# Fitting a minibinder to a Vibrio cystatin domain

How does a binder grip a surface that offers so little side chain to hold? This site, on a cystatin domain-containing protein from Vibrio caribbeanicus, is largely loops rich in glycine, alanine and serine. Exposed backbone lies among hydrophobic and charged groups, so a partner has to cover greasy patches without stranding the polar atoms beside them.

The target sequence is: MKTSVIISIIASATLFGCSNAATSISNQKEQSYICQNKALAGGWSASDVTPEAKQAIALVIEKMGDDAELKRIDLVRIQIVSGMNYAVQFTLKNGEQWHAIVYRNLSNEYSIVEPAKLGILCQ

The starting minibinder, 89 residues long, is: SVEELKKLFEEVIKMAEEHLKRQKEKNKEEPDYYKEEEIKNNKNFIKVLKELKKKVKELKKNKKLFKEEFKHFGLDEKIIKEIEKIIDQ

Here is the predicted structure of the unmutated complex.
């Protein structure tokens, strides 16, 4: 039985997602851009908690597992692209604060851009 | 295609106009929730997108790389930077 080829394909896809050493430095710069107090045209800007933002957060919560229960939504920032990027901060019932990035495309399909990370979005 | 890029601009403009409406409505409920600068920046974004939509043919003619970027418009930070430079000068 030569099922090794299938495993190699899966491992290769995983490796594409894991070239992140430069990403650490990029993430600090990208987080700074998300949190700018003065929104630039076509950049990140403030948002209230819309139904679409709630749906983005629900996807993140679902992916965090059965133990994650939302207590409150702390912060929503948006970026209009060909769709909408949502950078969100929320608090779970266990008191932990998390943040994530979700993309909603023009067909209203949601996908996670950056999975939940412990900590606040903006200092 | 030119038609696909025009439709993409139309849909992005529509999203920005919906957000502008929400910004104004929220400020009626909670004064100064959105600062006037944020509203002005969104208005300017809409104006720039409308001008780019009119010029899609010229943008497509000028560079092969622009044609490929316009096929994938909205996922590329370069276009956001160009818009920002035009407005923030």
């Amino acid at each position: 039985m030569k099922t090794s080829v299938i495993i190699s394909i899966i491992a290769s896809a995983t490796l594409f997602g894991c070239s992140n050493a430069a990403t650490s430095i990029s993430n600090q710069k990208e987080q700074s851009y998300i949190c700018q107090n003065k929104a630039l045209a076509g950049g990140w800007s403030a948002s209230d908690v819309t139904p679409e933002a709630k749906q983005a957060i629900a996807l993140v919560i679902e992916k965090m597992g059965d133990d994650a229960e939302l207590k409150r939504i702390d912060l929503v920032r948006i970026q209009i692209v060909s769709g909408m990027n949502y950078a969100v901060q929320f608090t779970l019932k266990n008191g932990e604060q998390w943040h994530a990035i979700v993309y909603r495309n023009l067909s209203n399909e949601y996908s996670i851009v950056e999975p939940a990370k412990l900590g606040i979005l903006c200092q | 295609s030119v038609e696909e890029l025009k439709k993409l601009f139309e849909e992005v403009i529509k999203m920005a106009e919906e957000h502008l409406k929400r910004q104004k409505e929220k400020n009626k409920e909670e004064p100064d929730y959105y600062k006037e600068e944020e509203i002005k920046n969104n208005k300017n974004f809409i104006k720039v997108l409308k001008e780019l939509k009119k010029k899609v043919k010229e943008l497509k003619k000028n560079k092969k790389l622009f044609k490929e970027e316009f096929k994938h418009f909205g996922l590329d930070e370069k276009i956001i930077k160009e818009i920002e430079k035009i407005i923030d000068q």

All structures and binding effects here are computed, and none is measured. Each variant is made from the best design so far, called the reference, and compared with it. Residues belong to the binder unless marked as the target's.

1. What does Leu75→Phe do in a loop where the leucine makes no lasting contact with the target? The variant ranks worse. It cannot be placed on the target with confidence, so its contacts offer no explanation.

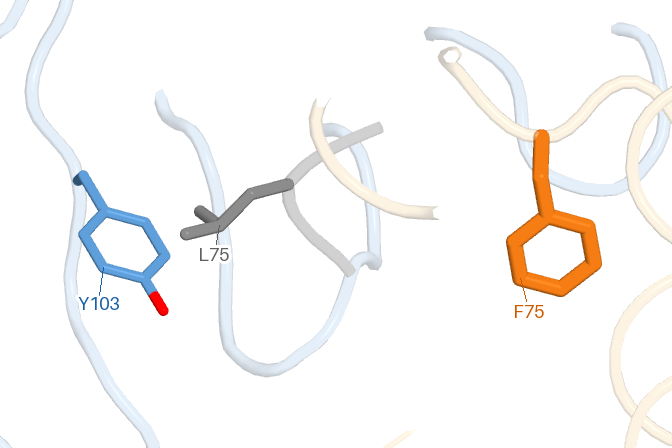
Leu75→Phe laid onto the earlier pose near target Tyr103, with the old side chain gray, the new one orange and the target blue. Here and below, any dashes link polar atoms that lie close in one sampled model; the text counts only contacts that most of the models share.

2. How do Val12→Ile and Met15→Leu fare together in helix 1? Val12 grazes target Ile80, Val81 and Ser82, while Met15 rests on target Gly83 and Met84. The pair is predicted to bind far better and becomes the reference. Ile12 settles against target Val81 and Ser82, and Leu15 against target Ile80 and Gly83. The binder repositions, and Glu82 gains a hydrogen bond to the backbone of target Ser82. The new side chains probably fit this stretch more snugly, though this comparison cannot divide the credit.

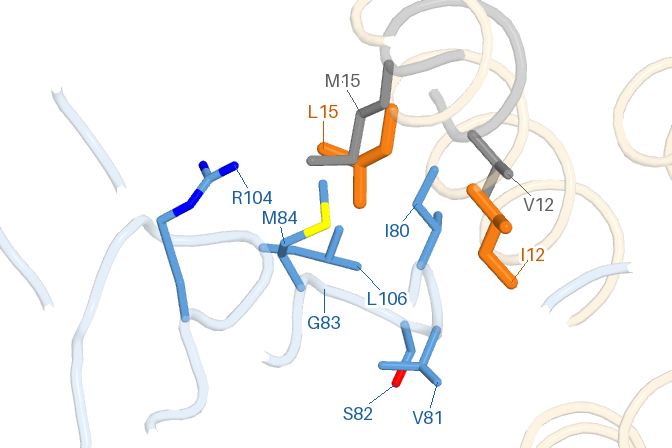
Val12→Ile and Met15→Leu beside target Ile80 through Met84, Arg104 and Leu106.

3. What comes of Asn41→Tyr in helix 2, where the asparagine only brushes target Lys38 and Ala39? The mutation is expected to hurt. The tyrosine leans on target Ala39 and the binder sits differently, suggesting that making room for the ring disturbs the wider fit.

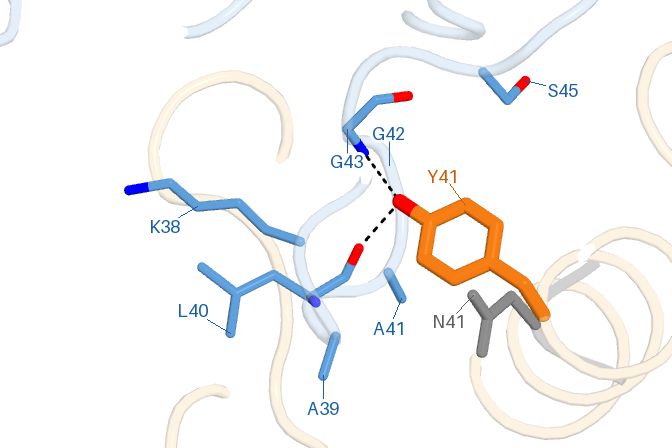
Asn41→Tyr beside target Lys38 through Gly43 and Ser45.

4. Does Tyr34→Phe, which removes a hydroxyl, make a difference? This loop tyrosine lies against target Ala46 and Ser47 and hydrogen-bonds to the backbone and side chain of target Asp48. The variant ranks about the same and is not kept. Phenylalanine touches all of these residues without the hydrogen bonds, while Lys26, Gly74 and Glu82 lose contacts. Ring packing may supply much of this position's value in the current reference.

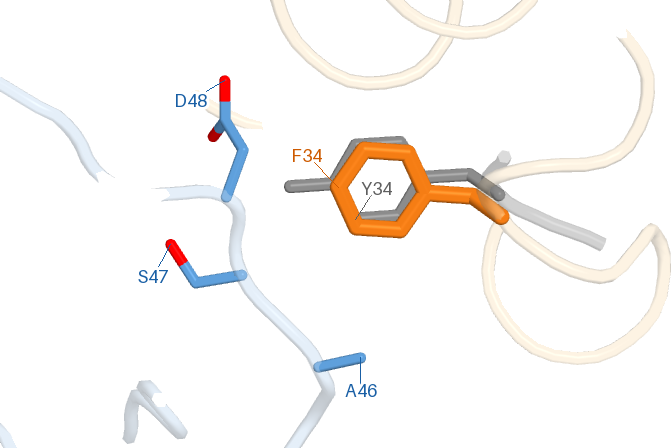
Tyr34→Phe with target Ala46, Ser47 and Asp48.

5. How does Leu15→Tyr play out where the leucine meets target Ile80 and Gly83? It underperforms in silico. Tyrosine keeps target Gly83 but trades Ile80 for Met84 and Leu106. Elsewhere, His19 picks up target Ile80, Arg22 changes salt-bridge partner, and Leu8 and Leu75 lose their contacts. The ring seems too large for the spot that leucine fills.

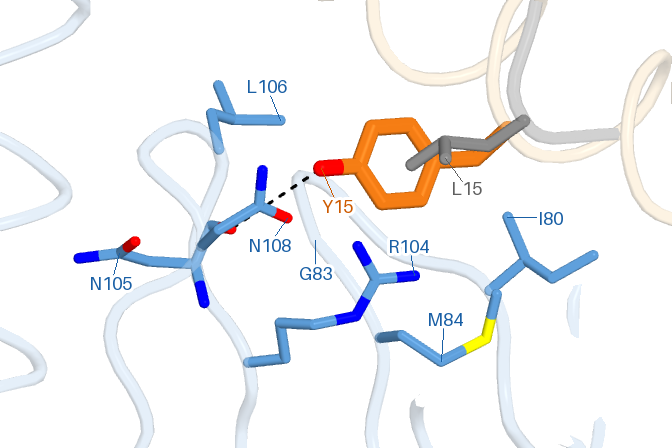
Leu15→Tyr among target Ile80, Gly83, Met84 and Leu106.

6. What about Glu38→Phe in helix 2, where the glutamate skims target Asn37 and Ala46? This variant ranks far worse. The ring lies against target Asn37, which hardly explains so large a drop. One possibility is that this polar edge suits a charged, well-hydrated side chain better than a bulky hydrophobe.

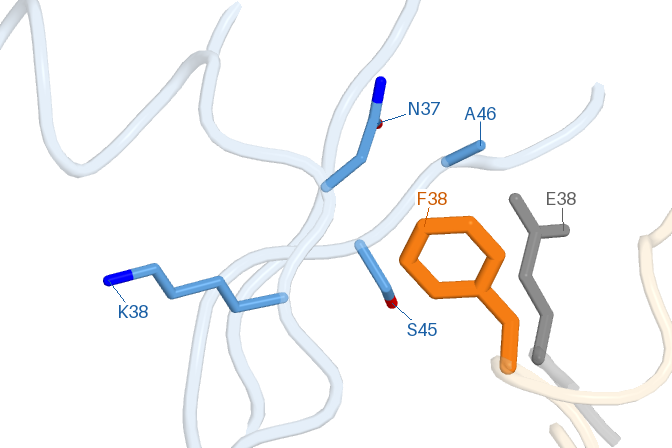
Glu38→Phe near target Asn37, Lys38, Ser45 and Ala46.

7. What happens when Leu15→Met restores the original residue while Ile12 stays? The leucine it replaces sits against target Ile80 and Gly83. The reversal is predicted to bind worse. Methionine returns to target Gly83 and Met84, leaving Ile80, and Lys26 and Leu75 lose contacts. This isolates a contribution from Leu15, whose compact, branched shape probably suits target Ile80 better than a long, flexible chain does.

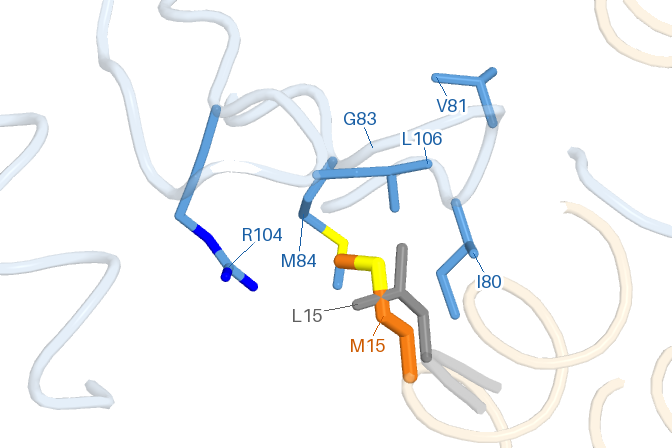
Leu15→Met with target Ile80, Gly83, Met84 and Leu106.

8. How does the interface take Phe45→Leu, at a helix 2 position covering target Ala41, Gly42 and Ile80? Predicted binding is essentially unchanged, and the reference keeps phenylalanine. Leucine covers the same residues. Asp76 and Lys78 gain contacts while Leu8, Leu15 and Gly74 lose some. Hydrophobic cover may matter more here than aromaticity.

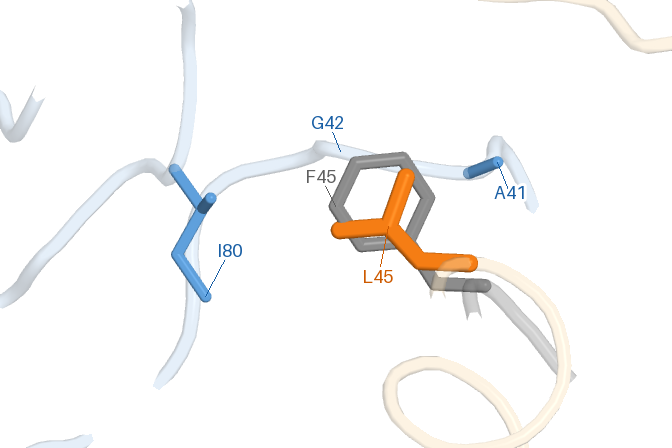
Phe45→Leu against target Ala41, Gly42 and Ile80.

9. What does Leu75→Glu do, now that this loop leucine rests on target Ala41? The variant is expected to bind worse. Glutamate only grazes target Tyr33, and the binder moves. Leu15 and His19 gain contacts, but Gly74 and Asp76 lose their backbone hydrogen bonds to target Ala41. The leucine may help hold the loop in position for that pairing.

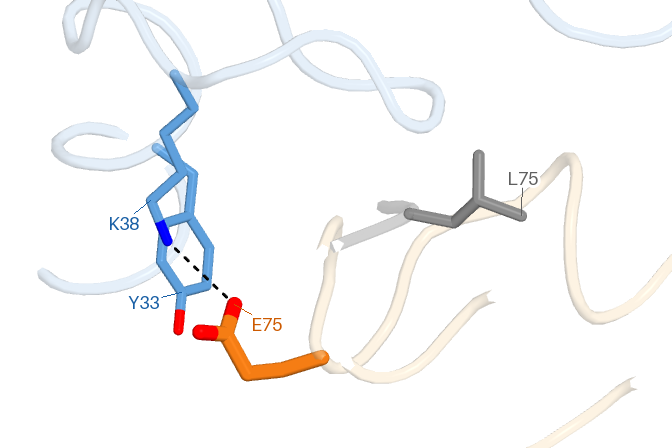
Leu75→Glu near target Tyr33 and Lys38, with the old binder laid onto the new pose.

10. Does Val56→Ala matter, given that this helix 2 valine has no persistent contact with the target? It outperforms the reference in silico and is carried forward. Alanine makes no lasting contact either, so the interface does not explain the gain. An effect on how the binder's own helices fit together is possible.

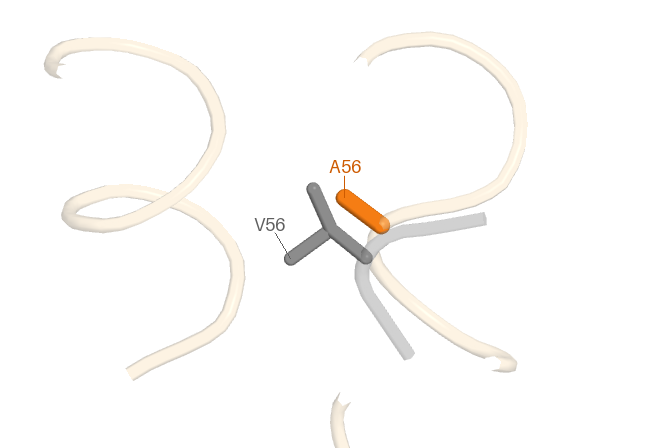
Val56→Ala, with no target residue close enough to draw.

11. What follows from the charge reversal Lys60→Asp, at another helix 2 position with no regular target partner? The variant ranks better and becomes the reference. Aspartate also stays off the target, although His19 gains a contact with target Ile80. Any benefit is presumably indirect, perhaps through the binder's charge distribution.

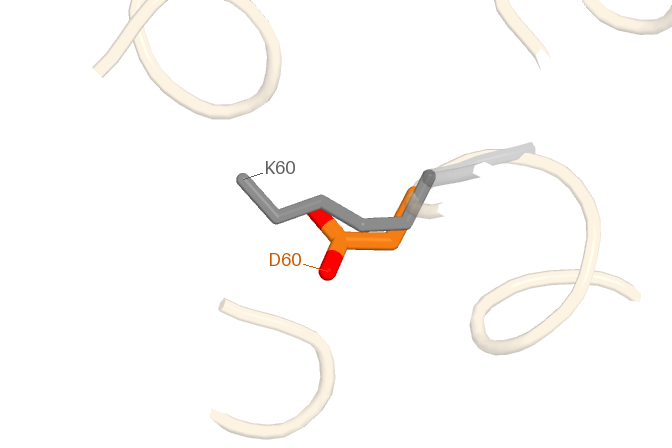
Lys60→Asp, with the old binder laid onto the new pose and no target residue near enough to show.

12. How does Leu15→Tyr fare in this updated reference, where leucine still touches target Ile80 and Gly83? It is again expected to hurt. Tyrosine reaches target Gly83 and Leu106 but misses Ile80. Every replacement of Leu15 gives up that contact, which supports the idea that it underlies leucine's advantage.

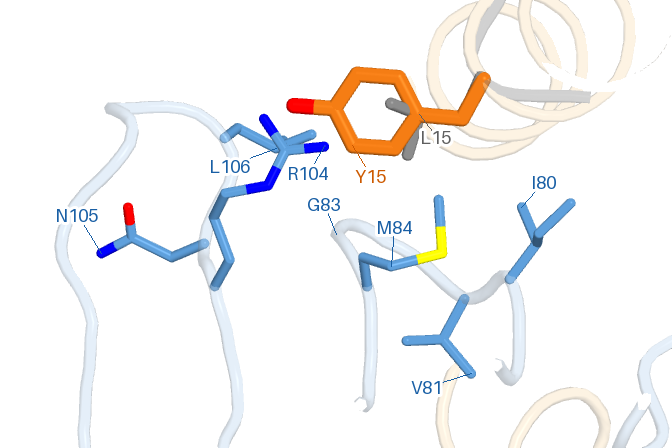
Leu15→Tyr beside target Ile80, Gly83, Met84 and Leu106.

13. What is the effect of Glu82→Leu in helix 4, where the glutamate touches and hydrogen-bonds to target Ser82? The ranking hardly moves, and glutamate stays. Leucine lies against target Val81 instead, while Leu15 gains target Leu106 and Val48 gains target Ala41. The added nonpolar contact may roughly offset the lost hydrogen bond.

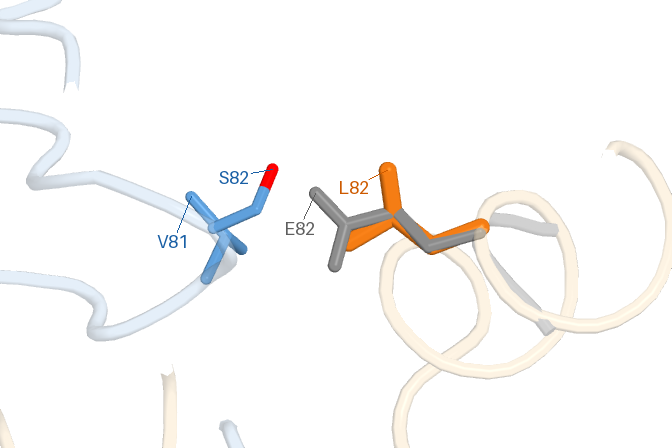
Glu82→Leu with target Val81 and Ser82.

14. And Lys78→His, at a helix 4 lysine that hydrogen-bonds to target Gln79? This variant is predicted to bind far worse. Histidine rests on target Val81 and the bond to target Gln79 disappears. Asp76 loses its hydrogen bond to target Tyr33, and Lys26 and Tyr34 lose packing against target Asp48, despite gains at Ile12 and Asn41. Shorter and mostly uncharged, histidine probably cannot match lysine's reach as a donor.

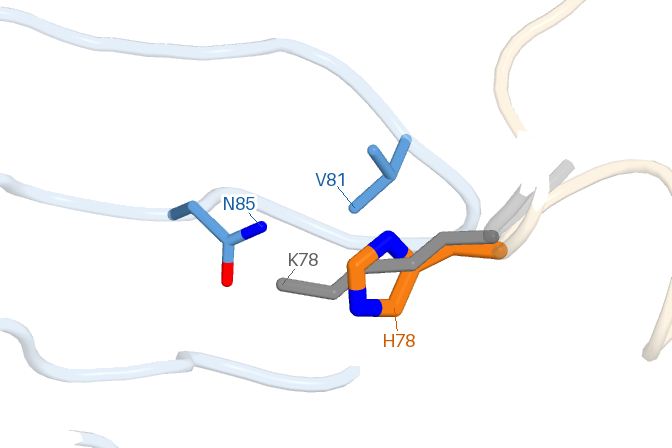
Lys78→His near target Val81 and Asn85, with the old binder laid onto the new pose.

15. What do Gly74→Lys and Ile79→Gln do together? The loop glycine pairs backbone to backbone with target Ala41, and the helix 4 isoleucine sits against target Val81. The combination underperforms by a wide margin in silico. Lys74 loses the pairing and merely brushes target Leu40 and Ala41. Gln79 touches target Gly42 and Val81 and hydrogen-bonds to the backbone of target Gly42 and Ile80. The loop may need glycine's flexibility, or target Val81 may prefer a nonpolar neighbour, but neither mutation can be blamed alone.

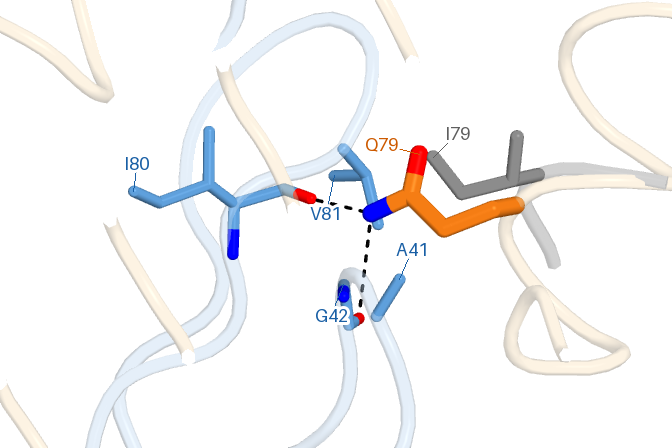
Ile79→Gln among target Ala41, Gly42, Ile80 and Val81.

16. How does Tyr34→Phe compare with the present reference? Here the tyrosine lies along target Ala46, Ser47 and Asp48, hydrogen-bonding to that aspartate's backbone and side chain. This time the mutation ranks worse. The ring keeps its neighbours but loses the hydrogen bonds, and Lys26, Asp76 and Glu82 lose contacts while Ile12 gains target Ser82. Since the same swap is neutral in variant 4, the hydroxyl's value appears to depend on the rest of the binder.

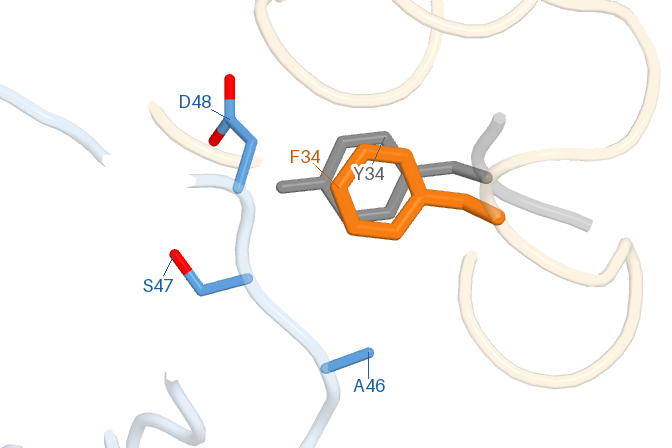
Tyr34→Phe alongside target Ala46, Ser47 and Asp48.

The best design overall is variant 11, which carries Val12→Ile, Met15→Leu, Val56→Ala and Lys60→Asp. It ranks far better than the start, and its interface is predicted with confidence.

Its sequence is: SVEELKKLFEEIIKLAEEHLKRQKEKNKEEPDYYKEEEIKNNKNFIKVLKELKKKAKELDKNKKLFKEEFKHFGLDEKIIKEIEKIIDQ

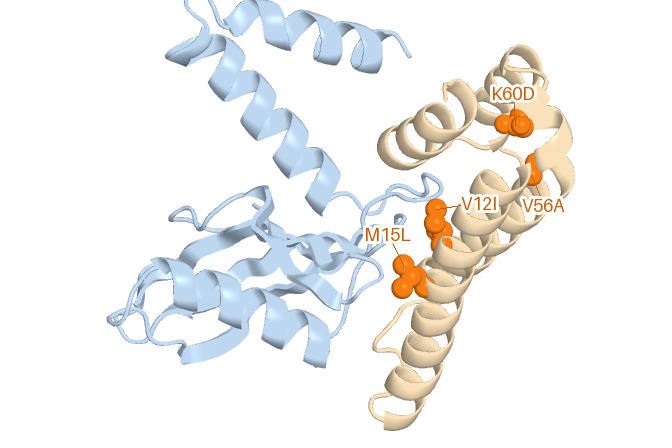
The final complex, with the target pale blue, the binder pale orange and the side chains that differ from the start as orange spheres.

What does this target want from a binder? The predictions favor moderately sized hydrophobes along target Ile80 to Gly83. The clearest case is leucine at position 15, which beats methionine and tyrosine. Ile12 and Ile79 cover target Val81, though neither is compared in isolation, and either phenylalanine or leucine serves at position 45.

Around that patch, the predictions favor keeping well-placed polar partners. Lys78 reaches target Gln79, and Tyr34 bonds to target Asp48 through a hydroxyl that matters in one of the two settings tried. The backbones of Gly74 and Asp76 pair with target Ala41, with leucine preferred between them over phenylalanine or glutamate. Position 82 accepts glutamate or leucine, and away from the interface Ala56 and Asp60 are expected to help.

The changes to avoid, by these predictions, are tyrosine at 15 or 41 and, above all, phenylalanine at 38, histidine at 78, and lysine at 74 combined with glutamine at 79. Each makes fresh or closer contact with the target yet ranks worse, so a new contact has to be weighed against what it may displace.